# Reading a minibinder's interface with ZapA

The target is ZapA, a cell division protein from Bacillota, and the binder is a 93-residue miniprotein. Every structure and outcome here comes from computer prediction, and none is a laboratory measurement.

Target sequence: MSSQANRVEVEILGEHYTLKGHESPEYMLMVAHQVNKRMNEIRQRNNKLSLNKVAVLSAINLVDELIKLQQEYNNLLQMIEPEKTNCSAE

Starting design: SDDDDDDDDDSELKRRIIQIFKRIIKRYSDNPRLMRFAIKHLREASNDEFIEVVKKLVEKIKAETRKLIIKLLKLIEIIVNKFSNDDEVDLSD

Structure prediction before any mutation:
């Protein structure tokens, strides 16, 4: 059963793709949905952007989200185990 | 906040931690399954285990978000290669 990759058909920016992977079909559909949503939002804000620029901006936004998630981790950890650092003593 | 889950008053700290996890998961992954998983484990944790459960959930959310972002970036690269004749995404090279 899981020795073969799962396959899902998705639509991104109006084009059809077949995704293959070992993740659940539901997870792969979520991945495609998030990519489609992010790229469409960027294209809707400026429909003259090349696909390359839409992709670069999407990647920058994803990295920004990862960095901000790290900041949220720091805030959470300080609540449960206050550590004595100057930058966390707000 | 956007949530109406604040009628559970087991402890003030636990309630605040649950709200923080809801905000983080909604903002950075918007993943209902991860949301339900996290909230369940936080509510079920005993007082003695609560800090360990929080730390494990932080690691799980970090790992799941990183895996998701990597897959999103890979799919974006494939789409770019199919739509444009540009050979590569400049940021990755």
């Amino acid at each position: 059963m899981s020795s073969q990759a799962n396959r899902v058909e998705v639509e991104i920016l109006g084009e059809h793709y077949t995704l293959k992977g070992h993740e659940s079909p539901e997870y792969m559909l979520m991945v495609a949905h998030q990519v489609n949503k992010r790229m469409n939002e960027i294209r809707q804000r400026n429909n003259k952007l090349s696909l390359n620029k839409v992709a670069v901006l999407s990647a920058i936004n994803l990295v920004d989200e990862l960095i901000k998630l790290q900041q949220e981790y720091n805030n959470l950890l300080q609540m449960i185990e206050p550590e004595k650092t100057n930058c966390s003593a707000e | 906040s956007d949530d109406d889950d604040d009628d559970d008053d087991d402890s003030e700290l636990k309630r605040r931690i649950i709200q923080i996890f809801k905000r983080i998961i909604k903002r950075y992954s918007d993943n209902p399954r991860l949301m339900r998983f996290a909230i369940k484990h936080l509510r079920e944790a005993s007082n003695d285990e609560f800090i360990e459960v929080v730390k494990k959930l932080v690691e799980k959310i970090k790992a799941e978000t990183r895996k998701l972002i990597i897959k999103l970036l890979k799919l974006i690269e494939i789409i770019v290669n199919k739509f444009s004749n540009d050979d590569e995404v400049d940021l990755s090279d």

The binder's helix 3 runs along the target's helices. Its Leu72, Leu75, Ile76 and Ile79 cover a hydrophobic patch that includes target Ile12, Val31, Val35 and Met39, while its earlier turns reach target Leu69, Tyr73 and Ile80. Helix 1 lies against target Leu76 and Met79. Binder Arg23, Lys55 and Lys71 form salt bridges with target Glu72, Glu81 and Glu23, respectively.

Each mutant carries one swap in the binder and is compared with the parent sequence, meaning the best design up to that point.

## The late turns of helix 3 and the strand beyond

Binder Leu75 rests on target Ile12, Leu19 and Val35. What does L75I do to the predicted affinity?

Nothing meaningful, so the parent sequence stays. Ile75 keeps target Leu19 and Val35 but loses Ile12, and binder Glu88 picks up target Lys20. An equally large hydrophobic side chain apparently serves about as well.

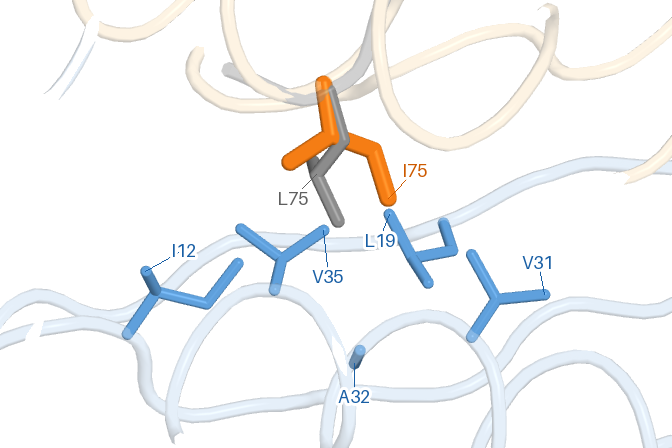
L75I near target Ile12, Leu19 and Val35, with the old side chain gray, the new one orange and target residues blue. Here and below, any dashes link polar atoms that lie close in one sampled model; the description keeps to bonds found in a majority of the models.

Binder Val89, in a strand near the end of the chain, has no consistent target contact. Where does the V89I mutant land relative to the parent sequence?

On par, and it is not kept. Ile89 touches target Tyr17 and Leu19 and makes backbone hydrogen bonds with Thr18 and Lys20, while binder Ile69 loses target Leu62. Backbone pairing does not require isoleucine, which may explain the lack of gain.

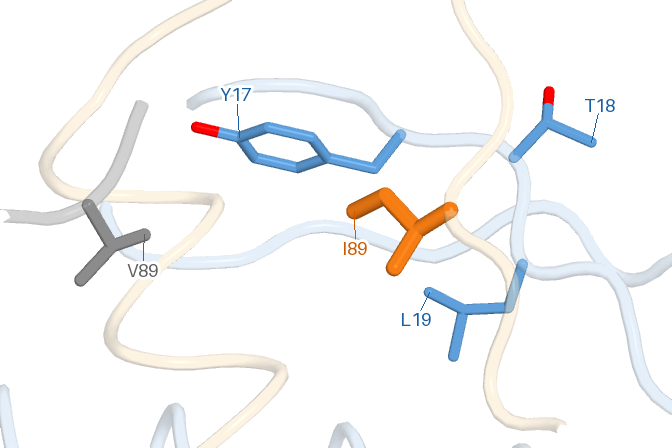
V89I beside target Tyr17, Thr18 and Leu19, with the old binder laid onto the new pose.

Binder Ile79 sits against target Ile12, Tyr17 and Met39. Is I79L expected to hurt binding?

No, it is essentially neutral, and Ile79 stays. Leucine reaches the same target residues, suggesting that this site accepts either branching pattern at this size.

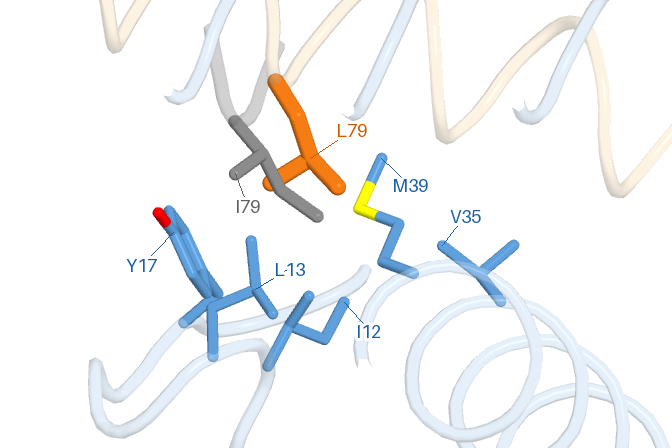
I79L among target Ile12, Leu13, Tyr17, Val35 and Met39.

Binder Leu73 contacts target Ala59 and Leu62. What does L73I do to the modelled affinity?

It raises it, and this mutant becomes the parent sequence. Ile73 holds only target Ala59, and binder Glu88 gains target Lys20. Branching closer to the backbone may fit better here, but the contacts do not explain the improvement.

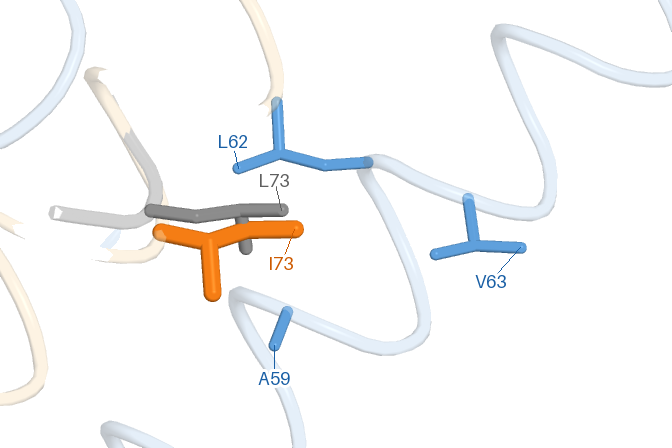
L73I next to target Ala59, Leu62 and Val63.

## Along helix 3 and out to the tail

Binder Lys62 lies against target Tyr73. How does the K62F mutant compare with the parent sequence?

It comes out level and is set aside. Phe62 touches target Leu69 and Gln70 instead of Tyr73. Binder Arg66 gains target Leu66, among other additions, while binder Ile24 loses target Leu69. The ring seems to trade contacts without improving the overall fit.

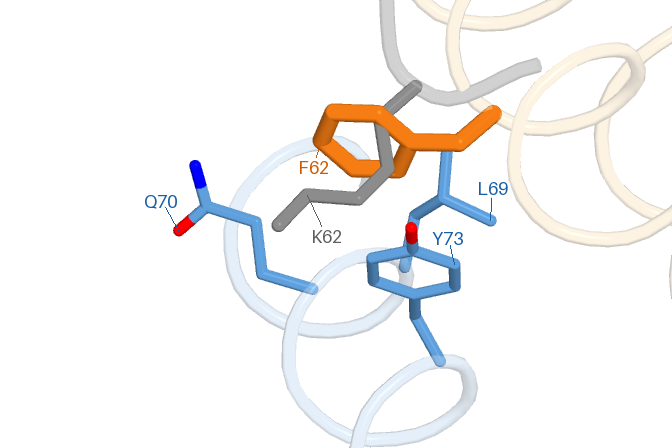
K62F beside target Leu69, Gln70 and Tyr73.

In the current parent sequence, binder Ile79 touches target Ile12 and Tyr17. Does I79W harm predicted binding?

Yes, severely, so it is dropped. The mutant cannot be placed reliably on the target. Since isoleucine and leucine both fit, tryptophan's double ring is probably too bulky for the space.

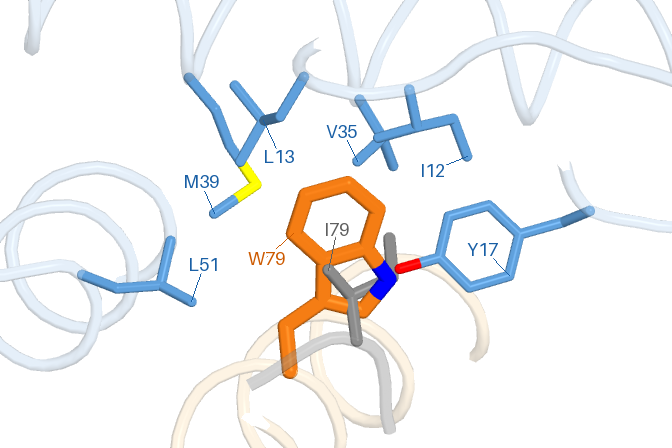
I79W laid onto the earlier design's pose, with target Ile12, Tyr17, Met39 and Leu51.

Binder Leu91, in the tail, nestles against target Leu19 and Met28 and forms a backbone hydrogen bond with Lys20. What does L91E do to the computed affinity?

It lowers it sharply, and Leu91 stays. No dependable binding arrangement emerges. The likely cause is the loss of a hydrophobic anchor, perhaps compounded by putting a charge against nonpolar side chains.

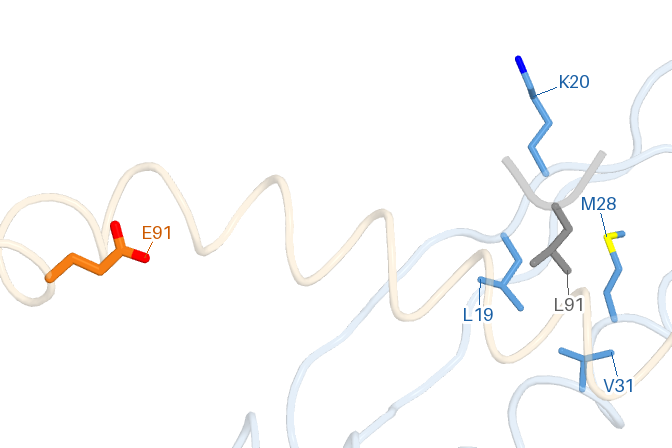
L91E laid onto the earlier design's pose, with target Leu19, Lys20, Met28 and Val31.

Binder Lys62 still leans on target Tyr73. Where does the K62L mutant land?

Far above the parent sequence, which it replaces. Leu62 reaches target Leu69 and Gln70 while keeping Tyr73. Binder Val58 gains target Leu77, though binder Ile24 loses target Leu69 and the salt bridge from binder Arg23 to target Glu72 disappears. Phenylalanine brought no gain, so hydrophobicity alone seems insufficient: leucine's smaller, nonplanar shape probably suits this surface better.

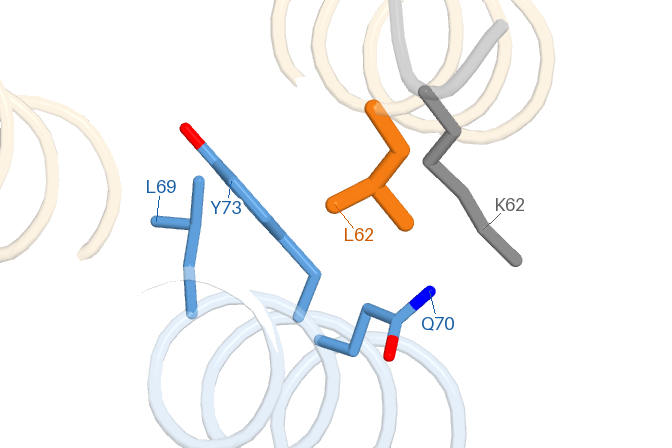
K62L beside target Leu69, Gln70 and Tyr73.

## The loop after helix 3

Binder Lys82 has no lasting target contact in this parent sequence. Would K82Y be predicted to weaken binding?

Yes, greatly, and the swap is discarded. The prediction leaves the mutant's placement uncertain. The contacts offer no explanation, although a rigid ring might disturb the loop leading to the binder's strand.

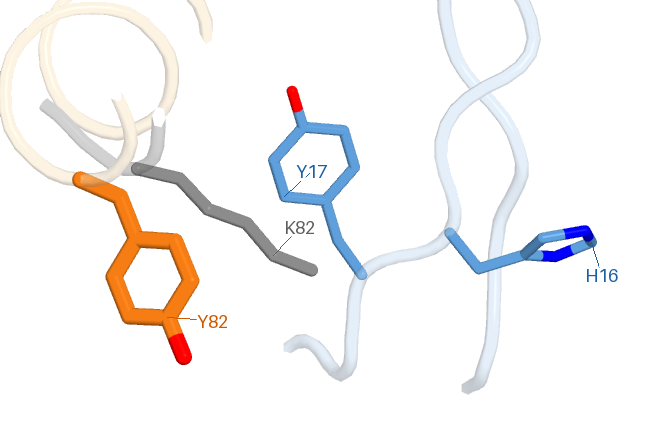
K82Y near target His16 and Tyr17.

Binder Phe83 rests on target Leu51. What effect does F83R have on the expected affinity?

It cuts it steeply, so Phe83 remains. Arg83 finds no stable partner. Farther away, binder Phe21 and Ile24 lose target Tyr73, and binder Val58 loses target Leu77; new contacts to target Leu69 and the Glu65 backbone do not compensate. A charged side chain is probably a poor cover for target Leu51.

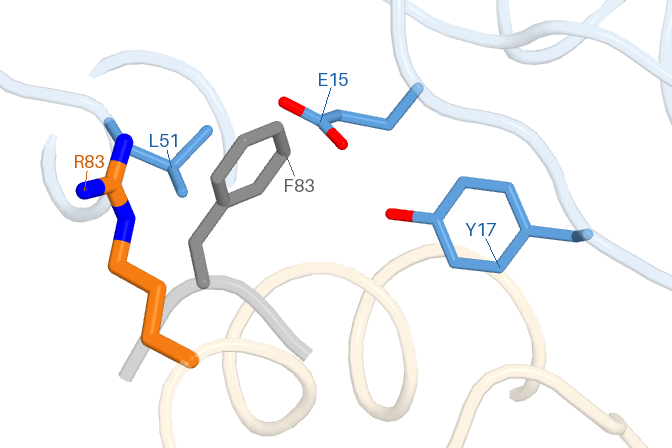
F83R with target Glu15, Tyr17 and Leu51.

## Helix 1 and the end of helix 3

Binder Ile20, on helix 1, touches target Leu76 and Met79. Where does I20T fall relative to the parent sequence?

Below it, and it is not carried forward. Thr20 keeps target Leu76 but loses Met79. Threonine is shorter and more polar than isoleucine, so it likely covers this hydrophobic surface less well.

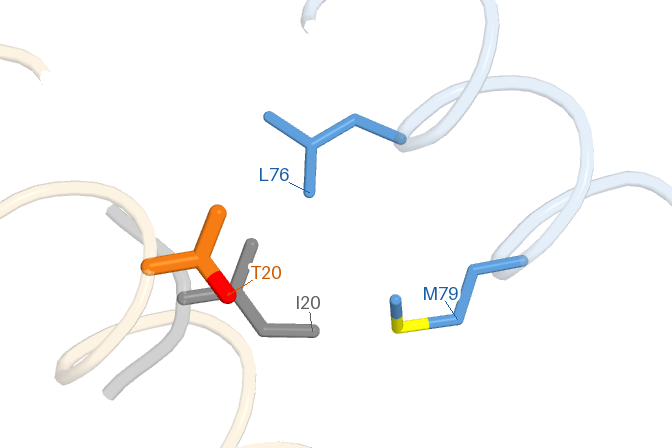
I20T against target Leu76 and Met79.

Binder Val80 meets target Ala55. Does V80D damage modelled binding?

Yes, badly, and it is rejected. Asp80 touches target Asn52 and Ala55. Binder Leu13 gains target Met79, but binder Val58 loses target Leu77 and binder Leu62 loses target Gln70. Pressing a carboxylate into this spot probably strips away water without supplying a good partner.

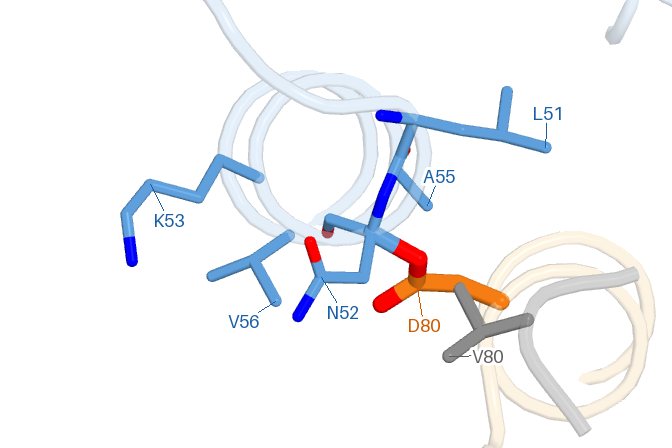
V80D near target Leu51, Asn52, Lys53, Ala55 and Val56.

Binder Ile76 sits among target Val35, Met39, Ala55 and Ser58. What does I76A do to the predicted affinity?

It lowers it drastically, so Ile76 stays. The mutant has no trustworthy position on the target. Alanine's lone methyl group would likely leave a cavity in the hydrophobic core of the interface.

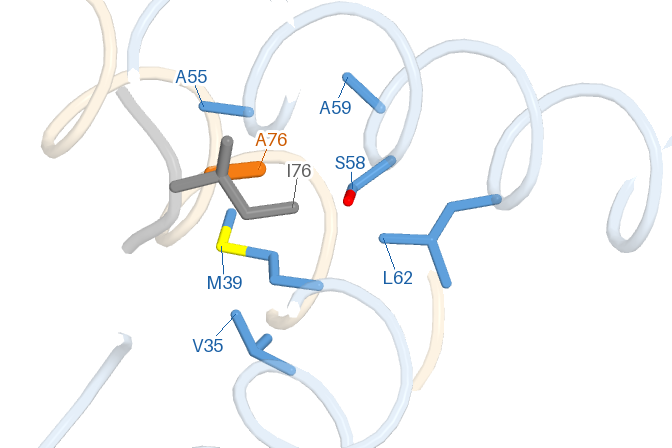
I76A among target Val35, Met39, Ala55, Ser58, Ala59 and Leu62.

Binder Val80 still faces target Ala55. How does the V80A mutant fare against the parent sequence?

It lands above it and becomes the new parent sequence. Ala80 only grazes target Leu51, Asn52 and Ala55. Together with the aspartate result, this suggests a tight spot where a small, uncharged side chain lets the helix settle comfortably.

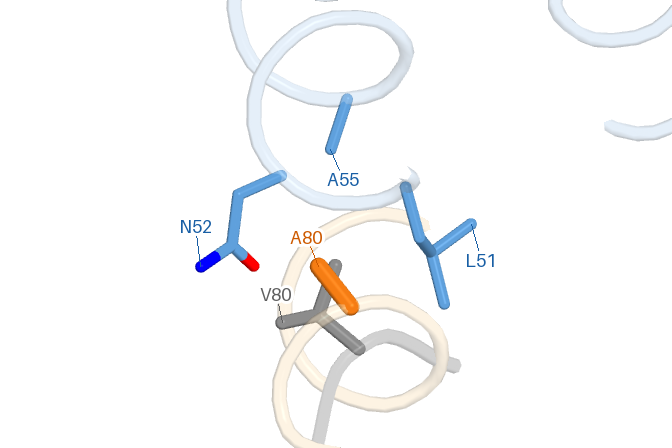
V80A beside target Leu51, Asn52 and Ala55.

With Ala80 in place, binder Ile76 still contacts target Val35, Met39, Ala55 and Ser58. Is I76A expected to hurt binding in this background?

Yes, heavily again, and it is not kept. Ala76 touches only target Ala59. Contacts shift as far away as helix 1, where binder Ile17 loses target Ile80, and binder Phe21 and Ile24 lose target Tyr73. Some new contacts form along helix 3, but isoleucine's bulk appears necessary to seat the binder in either background.

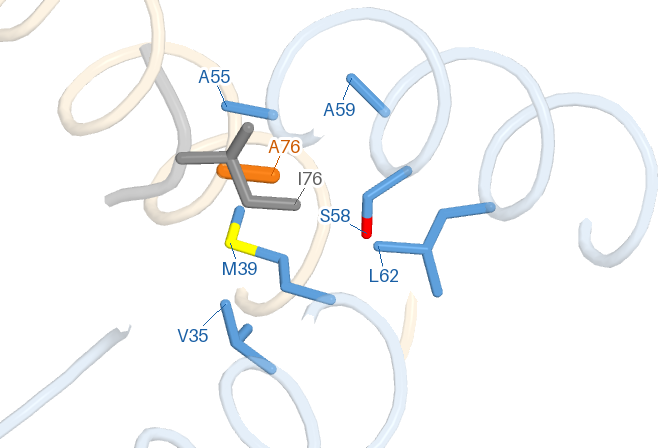
I76A in the Ala80 background, among target Val35, Met39, Ala55 and Ser58.

## The two ends of the interface

Binder Leu91 continues to touch target Leu19 and Met28, with its backbone bonded to Lys20. What does L91A do to the computed affinity?

It reduces it greatly, so leucine is retained. Ala91 keeps no regular contact, not even the backbone bond, and binder Phe21 and Tyr28 lose target Tyr73 and Glu72, respectively. Since alanine and glutamate both fare poorly, the missing leucine side chain is probably the main problem.

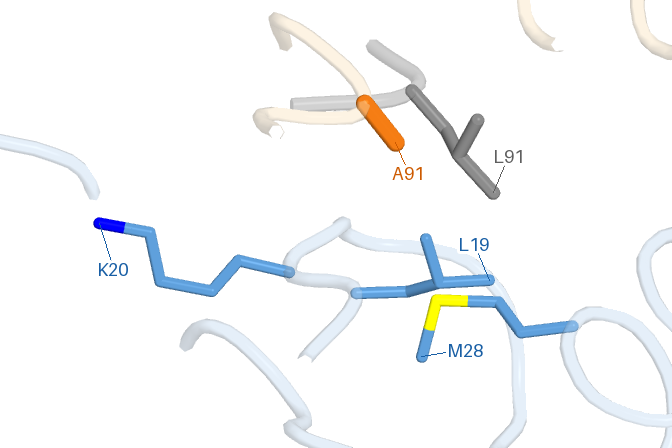
L91A near target Leu19, Lys20 and Met28.

Binder Ile51, early in helix 3, lies against target Ile80. Where does the I51F mutant land?

Far below the parent sequence, which stands. Phe51 still touches target Ile80, but binder Tyr28 loses target Lys68 and Glu72, and binder Leu68 loses target Tyr27. The local contact does not explain the drop; the larger ring may push the binder's helices out of alignment.

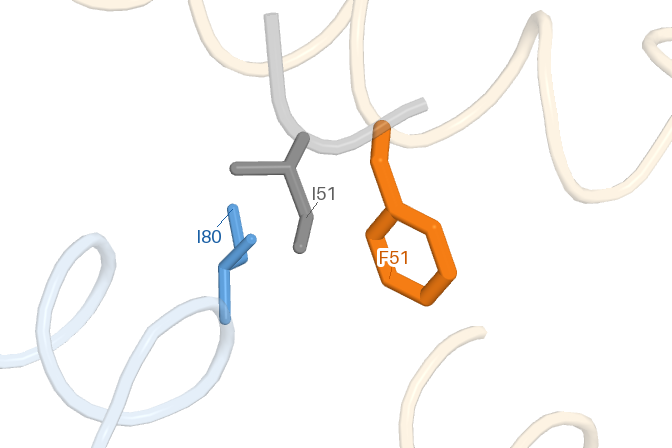
I51F against target Ile80.

## The interface as a whole

The best design carries L73I/K62L/V80A. It is predicted to bind far better than the starting design, and its interface is modelled with confidence.

Final design: SDDDDDDDDDSELKRRIIQIFKRIIKRYSDNPRLMRFAIKHLREASNDEFIEVVKKLVEKILAETRKLIIKLIKLIEIIANKFSNDDEVDLSD

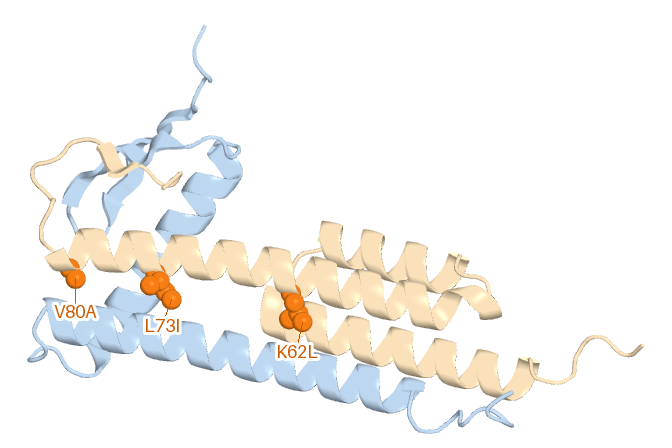
The final complex, with the target pale blue, the binder pale orange and the side chains that differ from the start as orange spheres.

The predictions favor a long hydrophobic face with carefully sized side chains. At its core, binder Ile76 fills the space by target Val35 and Met39, supported by binder Leu72 and by either leucine or isoleucine at binder positions 75 and 79. Binder position 73 does better with isoleucine than leucine beside target Ala59, and position 80 does best with alanine, of the residues tried, beside target Ala55.

Toward one end, the predictions favor binder Leu62 against target Leu69, Gln70 and Tyr73, binder Ile20 against target Leu76 and Met79, and binder Ile51 against target Ile80. At the other, the binder's strand pairs with the backbone of target Thr18 and Lys20, and binder Leu91 appears to anchor it on target Leu19 and Met28. Binder Lys82 and Phe83 are best retained in the connecting loop, although neither shows a consistent contact in every design.

On the binder, the predictions argue against alanine at 76 or 91, threonine at 20, the tested aromatic swaps at 51, 79 and 82, and the tested charges at 80, 83 and 91. They favor matching each side chain to the space available over simply adding bulk or contacts.